# Antibody substitutions against 7,8-dihydroneopterin aldolase

The target is 7,8-dihydroneopterin aldolase from a Verrucomicrobiota bacterium: MDKITIKDLELDAYIGVTAAERSRPQKVLLTLILERDLGEAGRTDTESATTPYDEVVQAVHDVVAERPRKLIEAMALEIAREILYRRMAVAVTVEVKKFSIPKTKYVSVELHRSL

The starting antibody Fv, numbered sequentially along each chain: VH: EVQLVESGPSLVKPSQTLSLTCSVTGDSIRFGRWNWIRKFPGNKLEFMGYIHFSESTYYKPSLKSRISITRDTSKNQYFLQLNSVTAEDTATYYCARIGLPPAYETYIMDYWGQGTSVTVSS VL: DIQMTQTTSSLSASLGDGITISCRASQDIGGYLNWYQQKPDGTVKLLIYYASILQSGVPSRFSGSGSGTDYSLTISNLEQEDIATYFCQQGLIIDSTFGGGTKLEIK

A model of the two together, with the target as the first chain:
Amino acid sequence: MDKITIKDLELDAYIGVTAAERSRPQKVLLTLILERDLGEAGRTDTESATTPYDEVVQAVHDVVAERPRKLIEAMALEIAREILYRRMAVAVTVEVKKFSIPKTKYVSVELHRSL
Amino acid sequence: EVQLVESGPSLVKPSQTLSLTCSVTGDSIRFGRWNWIRKFPGNKLEFMGYIHFSESTYYKPSLKSRISITRDTSKNQYFLQLNSVTAEDTATYYCARIGLPPAYETYIMDYWGQGTSVTVSS
Amino acid sequence: DIQMTQTTSSLSASLGDGITISCRASQDIGGYLNWYQQKPDGTVKLLIYYASILQSGVPSRFSGSGSGTDYSLTISNLEQEDIATYFCQQGLIIDSTFGGGTKLEIK
Repeated sequence: MDKITIKDLELDAYIGVTAAERSRPQKVLLTLILERDLGEAGRTDTESATTPYDEVVQAVHDVVAERPRKLIEAMALEIAREILYRRMAVAVTVEVKKFSIPKTKYVSVELHRSL
Repeated sequence: EVQLVESGPSLVKPSQTLSLTCSVTGDSIRFGRWNWIRKFPGNKLEFMGYIHFSESTYYKPSLKSRISITRDTSKNQYFLQLNSVTAEDTATYYCARIGLPPAYETYIMDYWGQGTSVTVSS
Repeated sequence: DIQMTQTTSSLSASLGDGITISCRASQDIGGYLNWYQQKPDGTVKLLIYYASILQSGVPSRFSGSGSGTDYSLTISNLEQEDIATYFCQQGLIIDSTFGGGTKLEIK
């Protein structure tokens, strides 16, 4: 399956297990791999035959901004569901990186969902 | 409690624009997704579209050329405009909130208005 | 698009009986199936979401089951207030679609 990759999209999120942590914004990095057929877009050079990247970024911004969350698992799952729900892909892989754990470069979750 | 109330004309002439208002109390339309659904004679329900808090919209493809959903956050209201109506647009129109219970990954329509009946006739 | 089919358009049953309403999707919808009740006065309520989860405030005599393409709503111990039309709806994709409805009458 052909893939569109949006790598290391930077967002501020209200995320964390404790209420104190959730009360202030934290940087997260999101990587999205959208699976869909890209052949028609490649043959016709037609924007309507693919998923516009700015629409994906806006959809992700909307999900992340709508509410605080305890777990990056929940954030990743809701992003994946939204992309499939809007039919932006037939399958999607979502990785969320969080930078709040001492002595680590990051902690991340990655999950895959399909229609 | 979240309550939604539809308002607007009950009779619209063919070729005119149907304009409806949904007034929301108990929740803020600055957040979430706000939906229009209609029920035709014969009990067929049709999802029409929604507006997201970011003002992005989704419209059912068969309606996309004629439909507009907008909002006024200062009044906590959102609106349906349906252009170039015909007798086939005669229906009861509902507004509804789209919810997402996080534990179950599913979108639901958890609060509905009572509906407003619209007849398209000369 | 995902077509939702309720082959039974109407049912008659007696108070205290149990009934089952069927709904079939044209493709696997992964349990993303909701049930709504529309009373004769037009009022609509969500009953069941994600195939089997009761919405808050819904009596336990309502239950849902199914997976893949085949889903059911069961109402036990029918009461007069259960006179309504029942609709299934897929929540898998944004272009939401409803079944044709099943009207329940109490004889």

All structures and binding effects here come from computation, not from experiment.

## Around target R81, E82 and Y85

The first mutant pairs VH R33→Y in CDR-H1 with VL Y32→E in CDR-L1, and computed binding goes down sharply. VH R33 forms a salt bridge with target E82, which tyrosine cannot make, and VL Y32 lies against target R81. The mutant cannot be placed reliably, so its contacts are unknown.

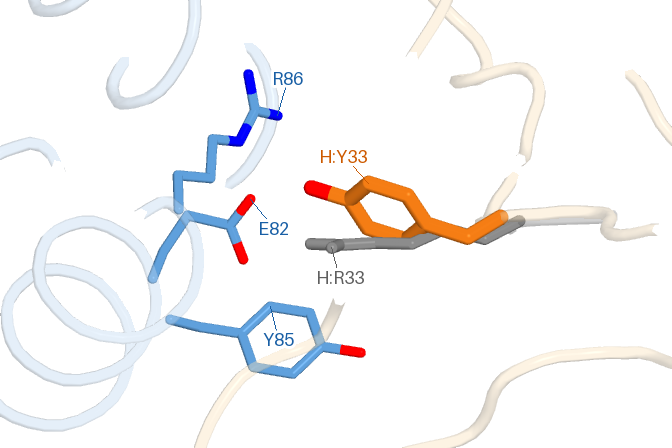
VH R33→Y overlaid on the earlier pose near target E82, Y85 and R86, with the old side chain gray, the new one orange and target residues blue. Dashes in these pictures mark polar contacts in a single prediction; the text follows the consensus of the predictions, so the two can differ.

With VH L100→I in CDR-H3 and VL I94→K in CDR-L3, the modelled interaction gets much weaker. VH L100 rests on target E78, while VL I94 touches target Y85 and R86. Lysine may be repelled by that arginine, but no dependable pose emerges to show it.

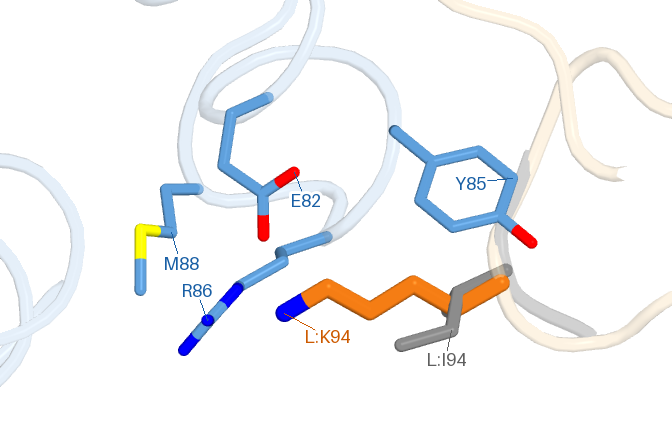
VL I94→K overlaid on the earlier pose near target E82, Y85 and R86.

VH Y107→F in CDR-H3, together with VL Y32→F, leaves computed binding about the same. The rings still lie against target Y85 and R81 respectively, although the hydrogen bond from VH 107 to target E82 disappears. The rings seem to matter more than their hydroxyls. The starting design remains the best so far.

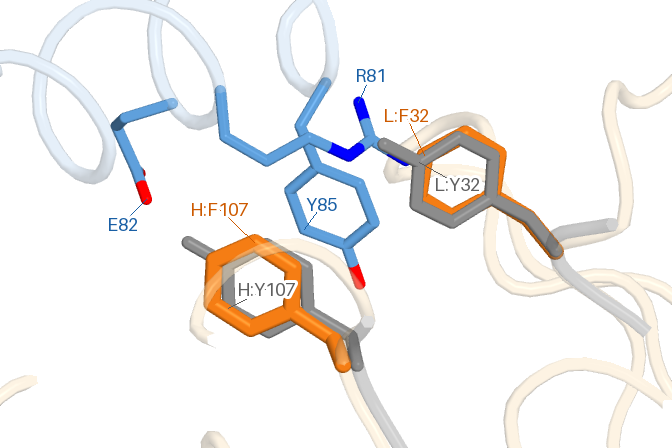
VH Y107→F and VL Y32→F with target R81, E82 and Y85.

## The heavy-chain loops and target E78

The mutant carrying VH Y50→F in CDR-H2 and VH L100→F is expected to be a stronger binder, and becomes the best design so far. VH 50 only grazes target R86 either way. VH F100 keeps leucine's contact with target E78 and also reaches R81. A broad ring can cover the carbon stems of these charged helix residues, which plausibly explains the gain.

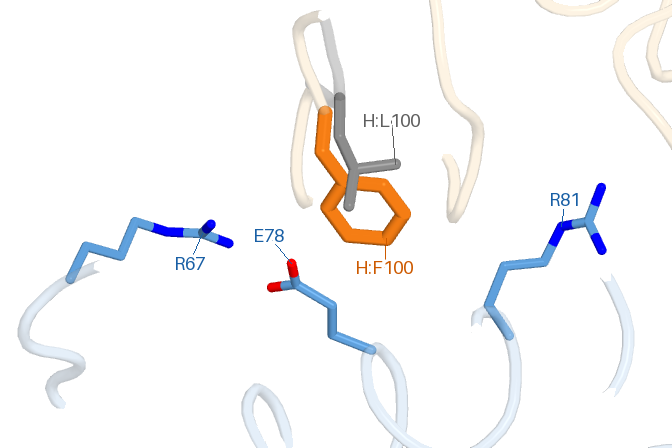
VH L100→F with target R67, E78 and R81.

Computed binding goes up with VH F50→Y, VH P102→L in CDR-H3 and VL I93→V in CDR-L3, and all are carried forward. The restored VH Y50 brushes target E82 and R86, and VL V93 touches target R87 as isoleucine did. Proline at VH 102 has no lasting contact, whereas leucine settles on target A74 and E78. This added packing is the likeliest cause, though it is not tested alone.

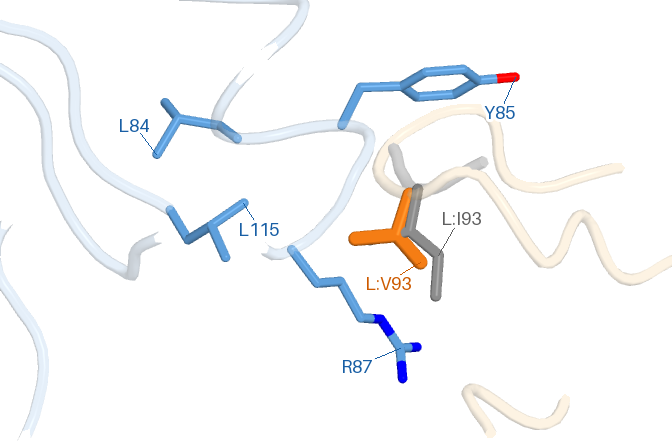
VL I93→V with target L84, Y85, R87 and L115.

## The light chain and target L115

Combining VL Y32→F, VL L92→K in CDR-L3 and VL I94→L makes the modelled interaction far weaker. VL F32 and VL L94 keep their predecessors' contacts. VL K92 retains the backbone hydrogen bond to target R81 but loses leucine's packing on L115, so a charge may be a poor substitute for that hydrophobic contact. The heavy chain also rearranges at target E66, where VH F31, G32 and R33 gain contacts and VH F53 loses its own.

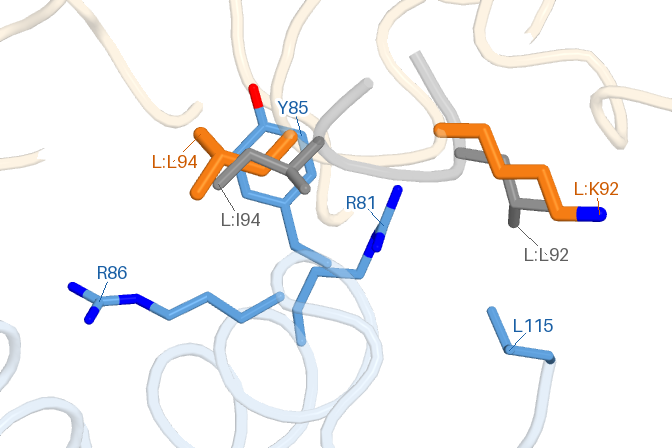
VL I94→L and VL L92→K with target R81, Y85, R86 and L115.

VL G30→L in CDR-L1 and VL I53→V in CDR-L2 give what is expected to be a stronger binder, now the best design so far. Glycine makes no consistent contact, but leucine reaches target L115, a natural hydrophobic partner and the probable source of the gain. VL 53 has no stable contact in either form. Elsewhere, VH Y107 now also leans on target R81.

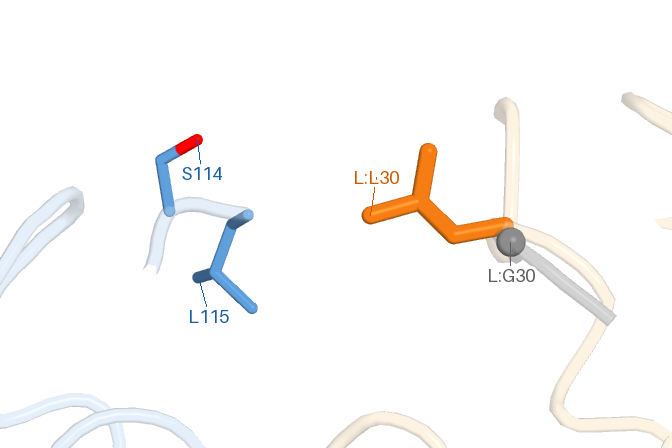
VL G30→L with target S114 and L115.

## Across the target's helices

For VH S56→Y in CDR-H2 with VH Y107→A, computed binding goes down steeply. VH 56 trades a hydrogen bond to target D62 for packing on R86. VH A107 still touches target Y85 but is too short to keep R81 and E82. VH G32, H52 and F53 also lose contacts with target E66 or D62. New ones, including a salt bridge from VH R33 to target E66, apparently do not compensate.

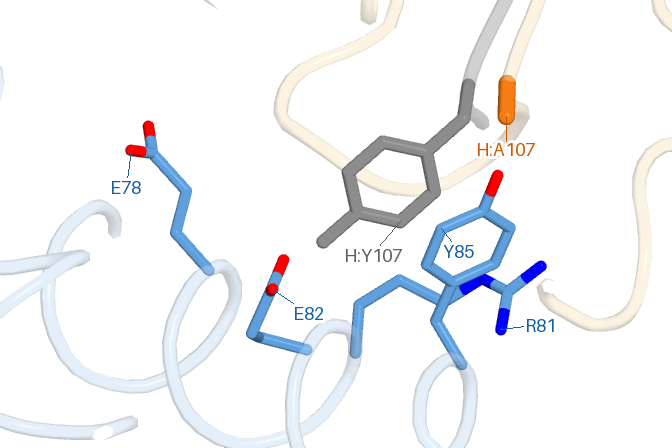
VH Y107→A with target E78, R81, E82 and Y85.

The modelled interaction gets weaker with VH F100→L and VL L30→M. Methionine still meets target L115, but VH L100 holds only E78 and gives up R81. VH L102 also slips off target A74 and L77, and VH Y107 off R81. The ring at VH 100 may therefore support its neighbours' packing as well as its own.

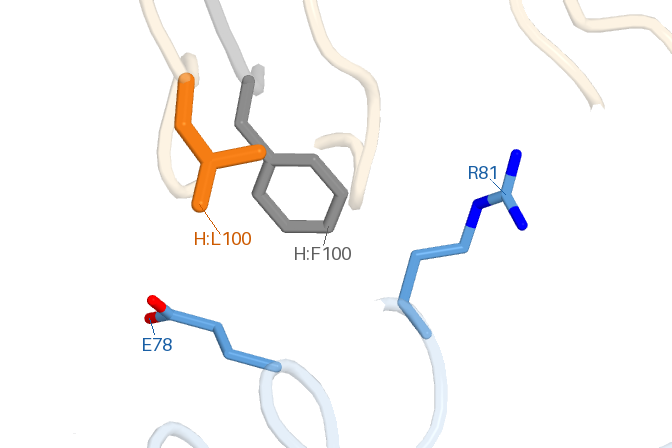
VH F100→L with target E78 and R81.

Introducing VH Y58→R in CDR-H2 and VL Y32→R yields a mutant expected to be a much weaker binder. VH Y58 skims target R86 and VL Y32 rests on target R81, so each new arginine risks repulsion. No trustworthy pose is found. Charge alone may not be the explanation, since the mutant with glutamate at VL 32 also fares badly, and both lack the ring.

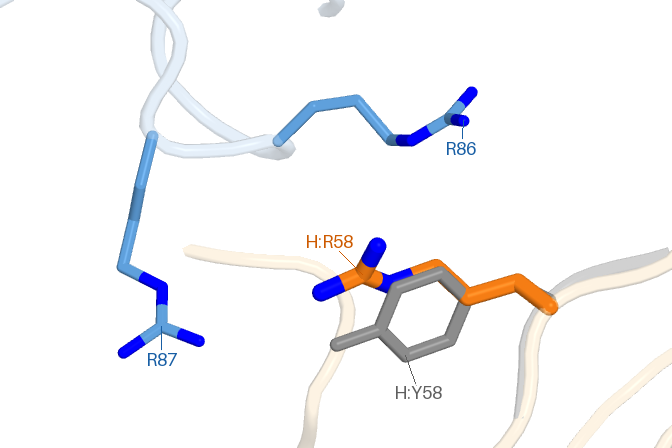
VH Y58→R overlaid on the earlier pose near target R86 and R87.

## CDR-L3 and the heavy-chain loops

With VH H52→M in CDR-H2, plus VL G91→A and VL I94→E in CDR-L3, computed binding goes up, making this the best design so far. VH M52 stays against target D62 but lacks histidine's hydrogen bond to E66. VL A91 keeps the backbone hydrogen bond to target R81. VL E94 preserves both the backbone pairing with target Y85 and the packing on Y85 and R86. Its negative charge may suit the nearby arginine, but no salt bridge appears, and the contacts do not explain the gain.

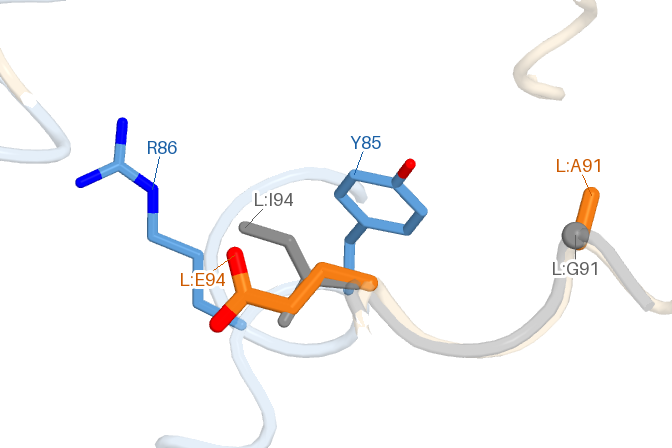
VL I94→E and VL G91→A with target Y85 and R86.

VL D95→P and VL S96→P make the modelled interaction much weaker. Neither original residue holds a steady target contact, and the mutant has no reliable pose. Consecutive prolines restrict the backbone and may distort the adjoining stretch of CDR-L3, which hydrogen-bonds to target R81 and Y85.

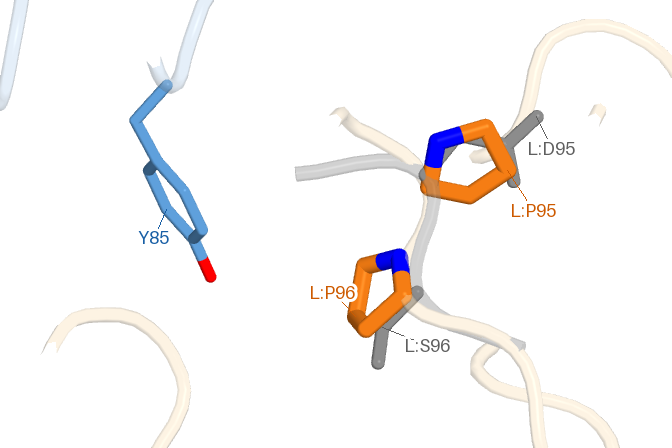
VL D95→P and VL S96→P overlaid on the earlier pose near target Y85.

A far weaker binder is expected from VH F100→R with VH Y107→I. Both original rings press on target R81, with VH F100 also covering E78 and VH Y107 engaging E82 and Y85. Arginine could pair with target E78 but would also approach R81, and isoleucine lacks a flat face. The pose is too uncertain to test either idea.

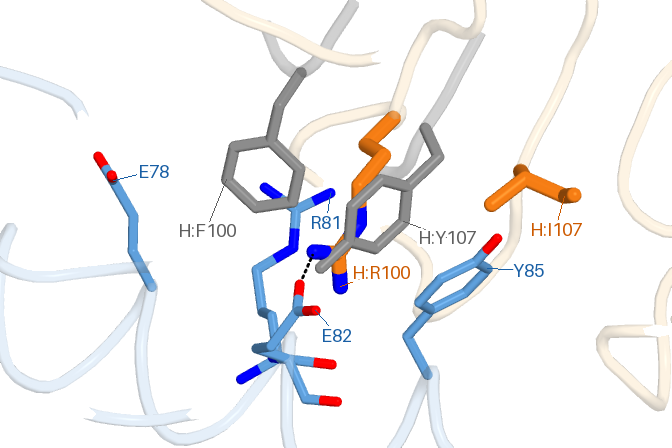
VH F100→R and VH Y107→I with target E78, R81, E82 and Y85.

When VH Y107→I accompanies VL A91→T and VL V93→I, computed binding goes down by a wide margin. The pose shifts, and VH I107 keeps only target Y85. VL T91 loses the backbone hydrogen bond to target R81 and just grazes R87, while VL I93 loses steady contact. VH E105 also lets go of target R81, and VH F100 of E78. Isoleucine at VL 93 is tolerated in the starting design, so suspicion falls on the missing ring or the branched threonine.

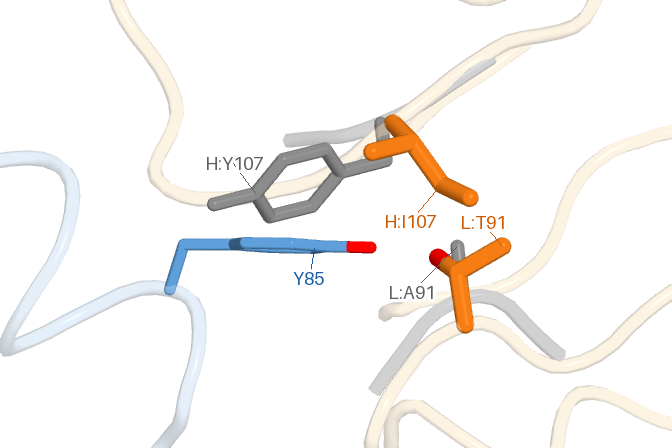
VH Y107→I and VL A91→T near target Y85, with the old binder overlaid on the new pose.

## What the target wants from a binder

The best design overall carries VH H52→M, L100→F and P102→L, with VL G30→L, I53→V, G91→A, I93→V and I94→E. It is expected to be a much stronger binder than the starting design, and its interface is predicted with confidence.

Its sequence: VH: EVQLVESGPSLVKPSQTLSLTCSVTGDSIRFGRWNWIRKFPGNKLEFMGYIMFSESTYYKPSLKSRISITRDTSKNQYFLQLNSVTAEDTATYYCARIGFPLAYETYIMDYWGQGTSVTVSS VL: DIQMTQTTSSLSASLGDGITISCRASQDILGYLNWYQQKPDGTVKLLIYYASVLQSGVPSRFSGSGSGTDYSLTISNLEQEDIATYFCQQALVEDSTFGGGTKLEIK

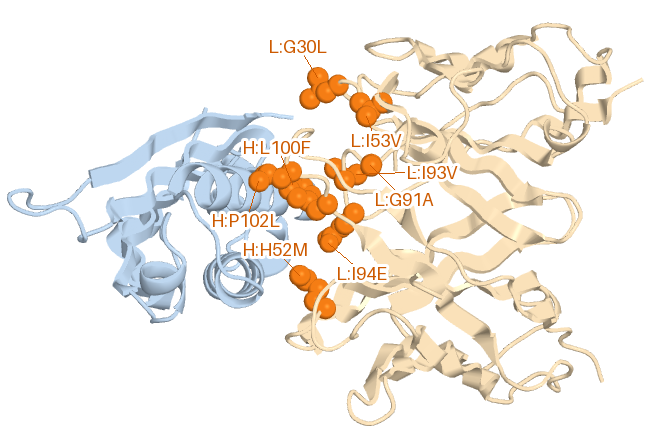
The final complex, with the target pale blue, the binder pale orange and side chains that differ from the start as orange spheres.

Most substitutions are tested in combination, so individual preferences are inferred. The predictions favor aromatic rings at VH 100, VH 107 and VL 32 around target R81, with backbone hydrogen bonds to that arginine from VH E105, VL 91 and VL 92. They favor a small residue at VL 91, leucines at VL 30 and VL 92 against target L115, and leucine at VH 102 over target A74, L77 and E78. VL 94 pairs with the backbone of target Y85 and accommodates glutamate beside R86.

The favored design also keeps salt bridges from VH R33 to target E82 and from VH E105 to target R113. VH S54 and S56 hydrogen-bond to target D62, with VH M52 and F53 packing alongside.

The predictions argue against replacing the rings around target R81 with aliphatic or charged side chains, adding positive charge near target R81 or R86, and placing consecutive prolines in CDR-L3.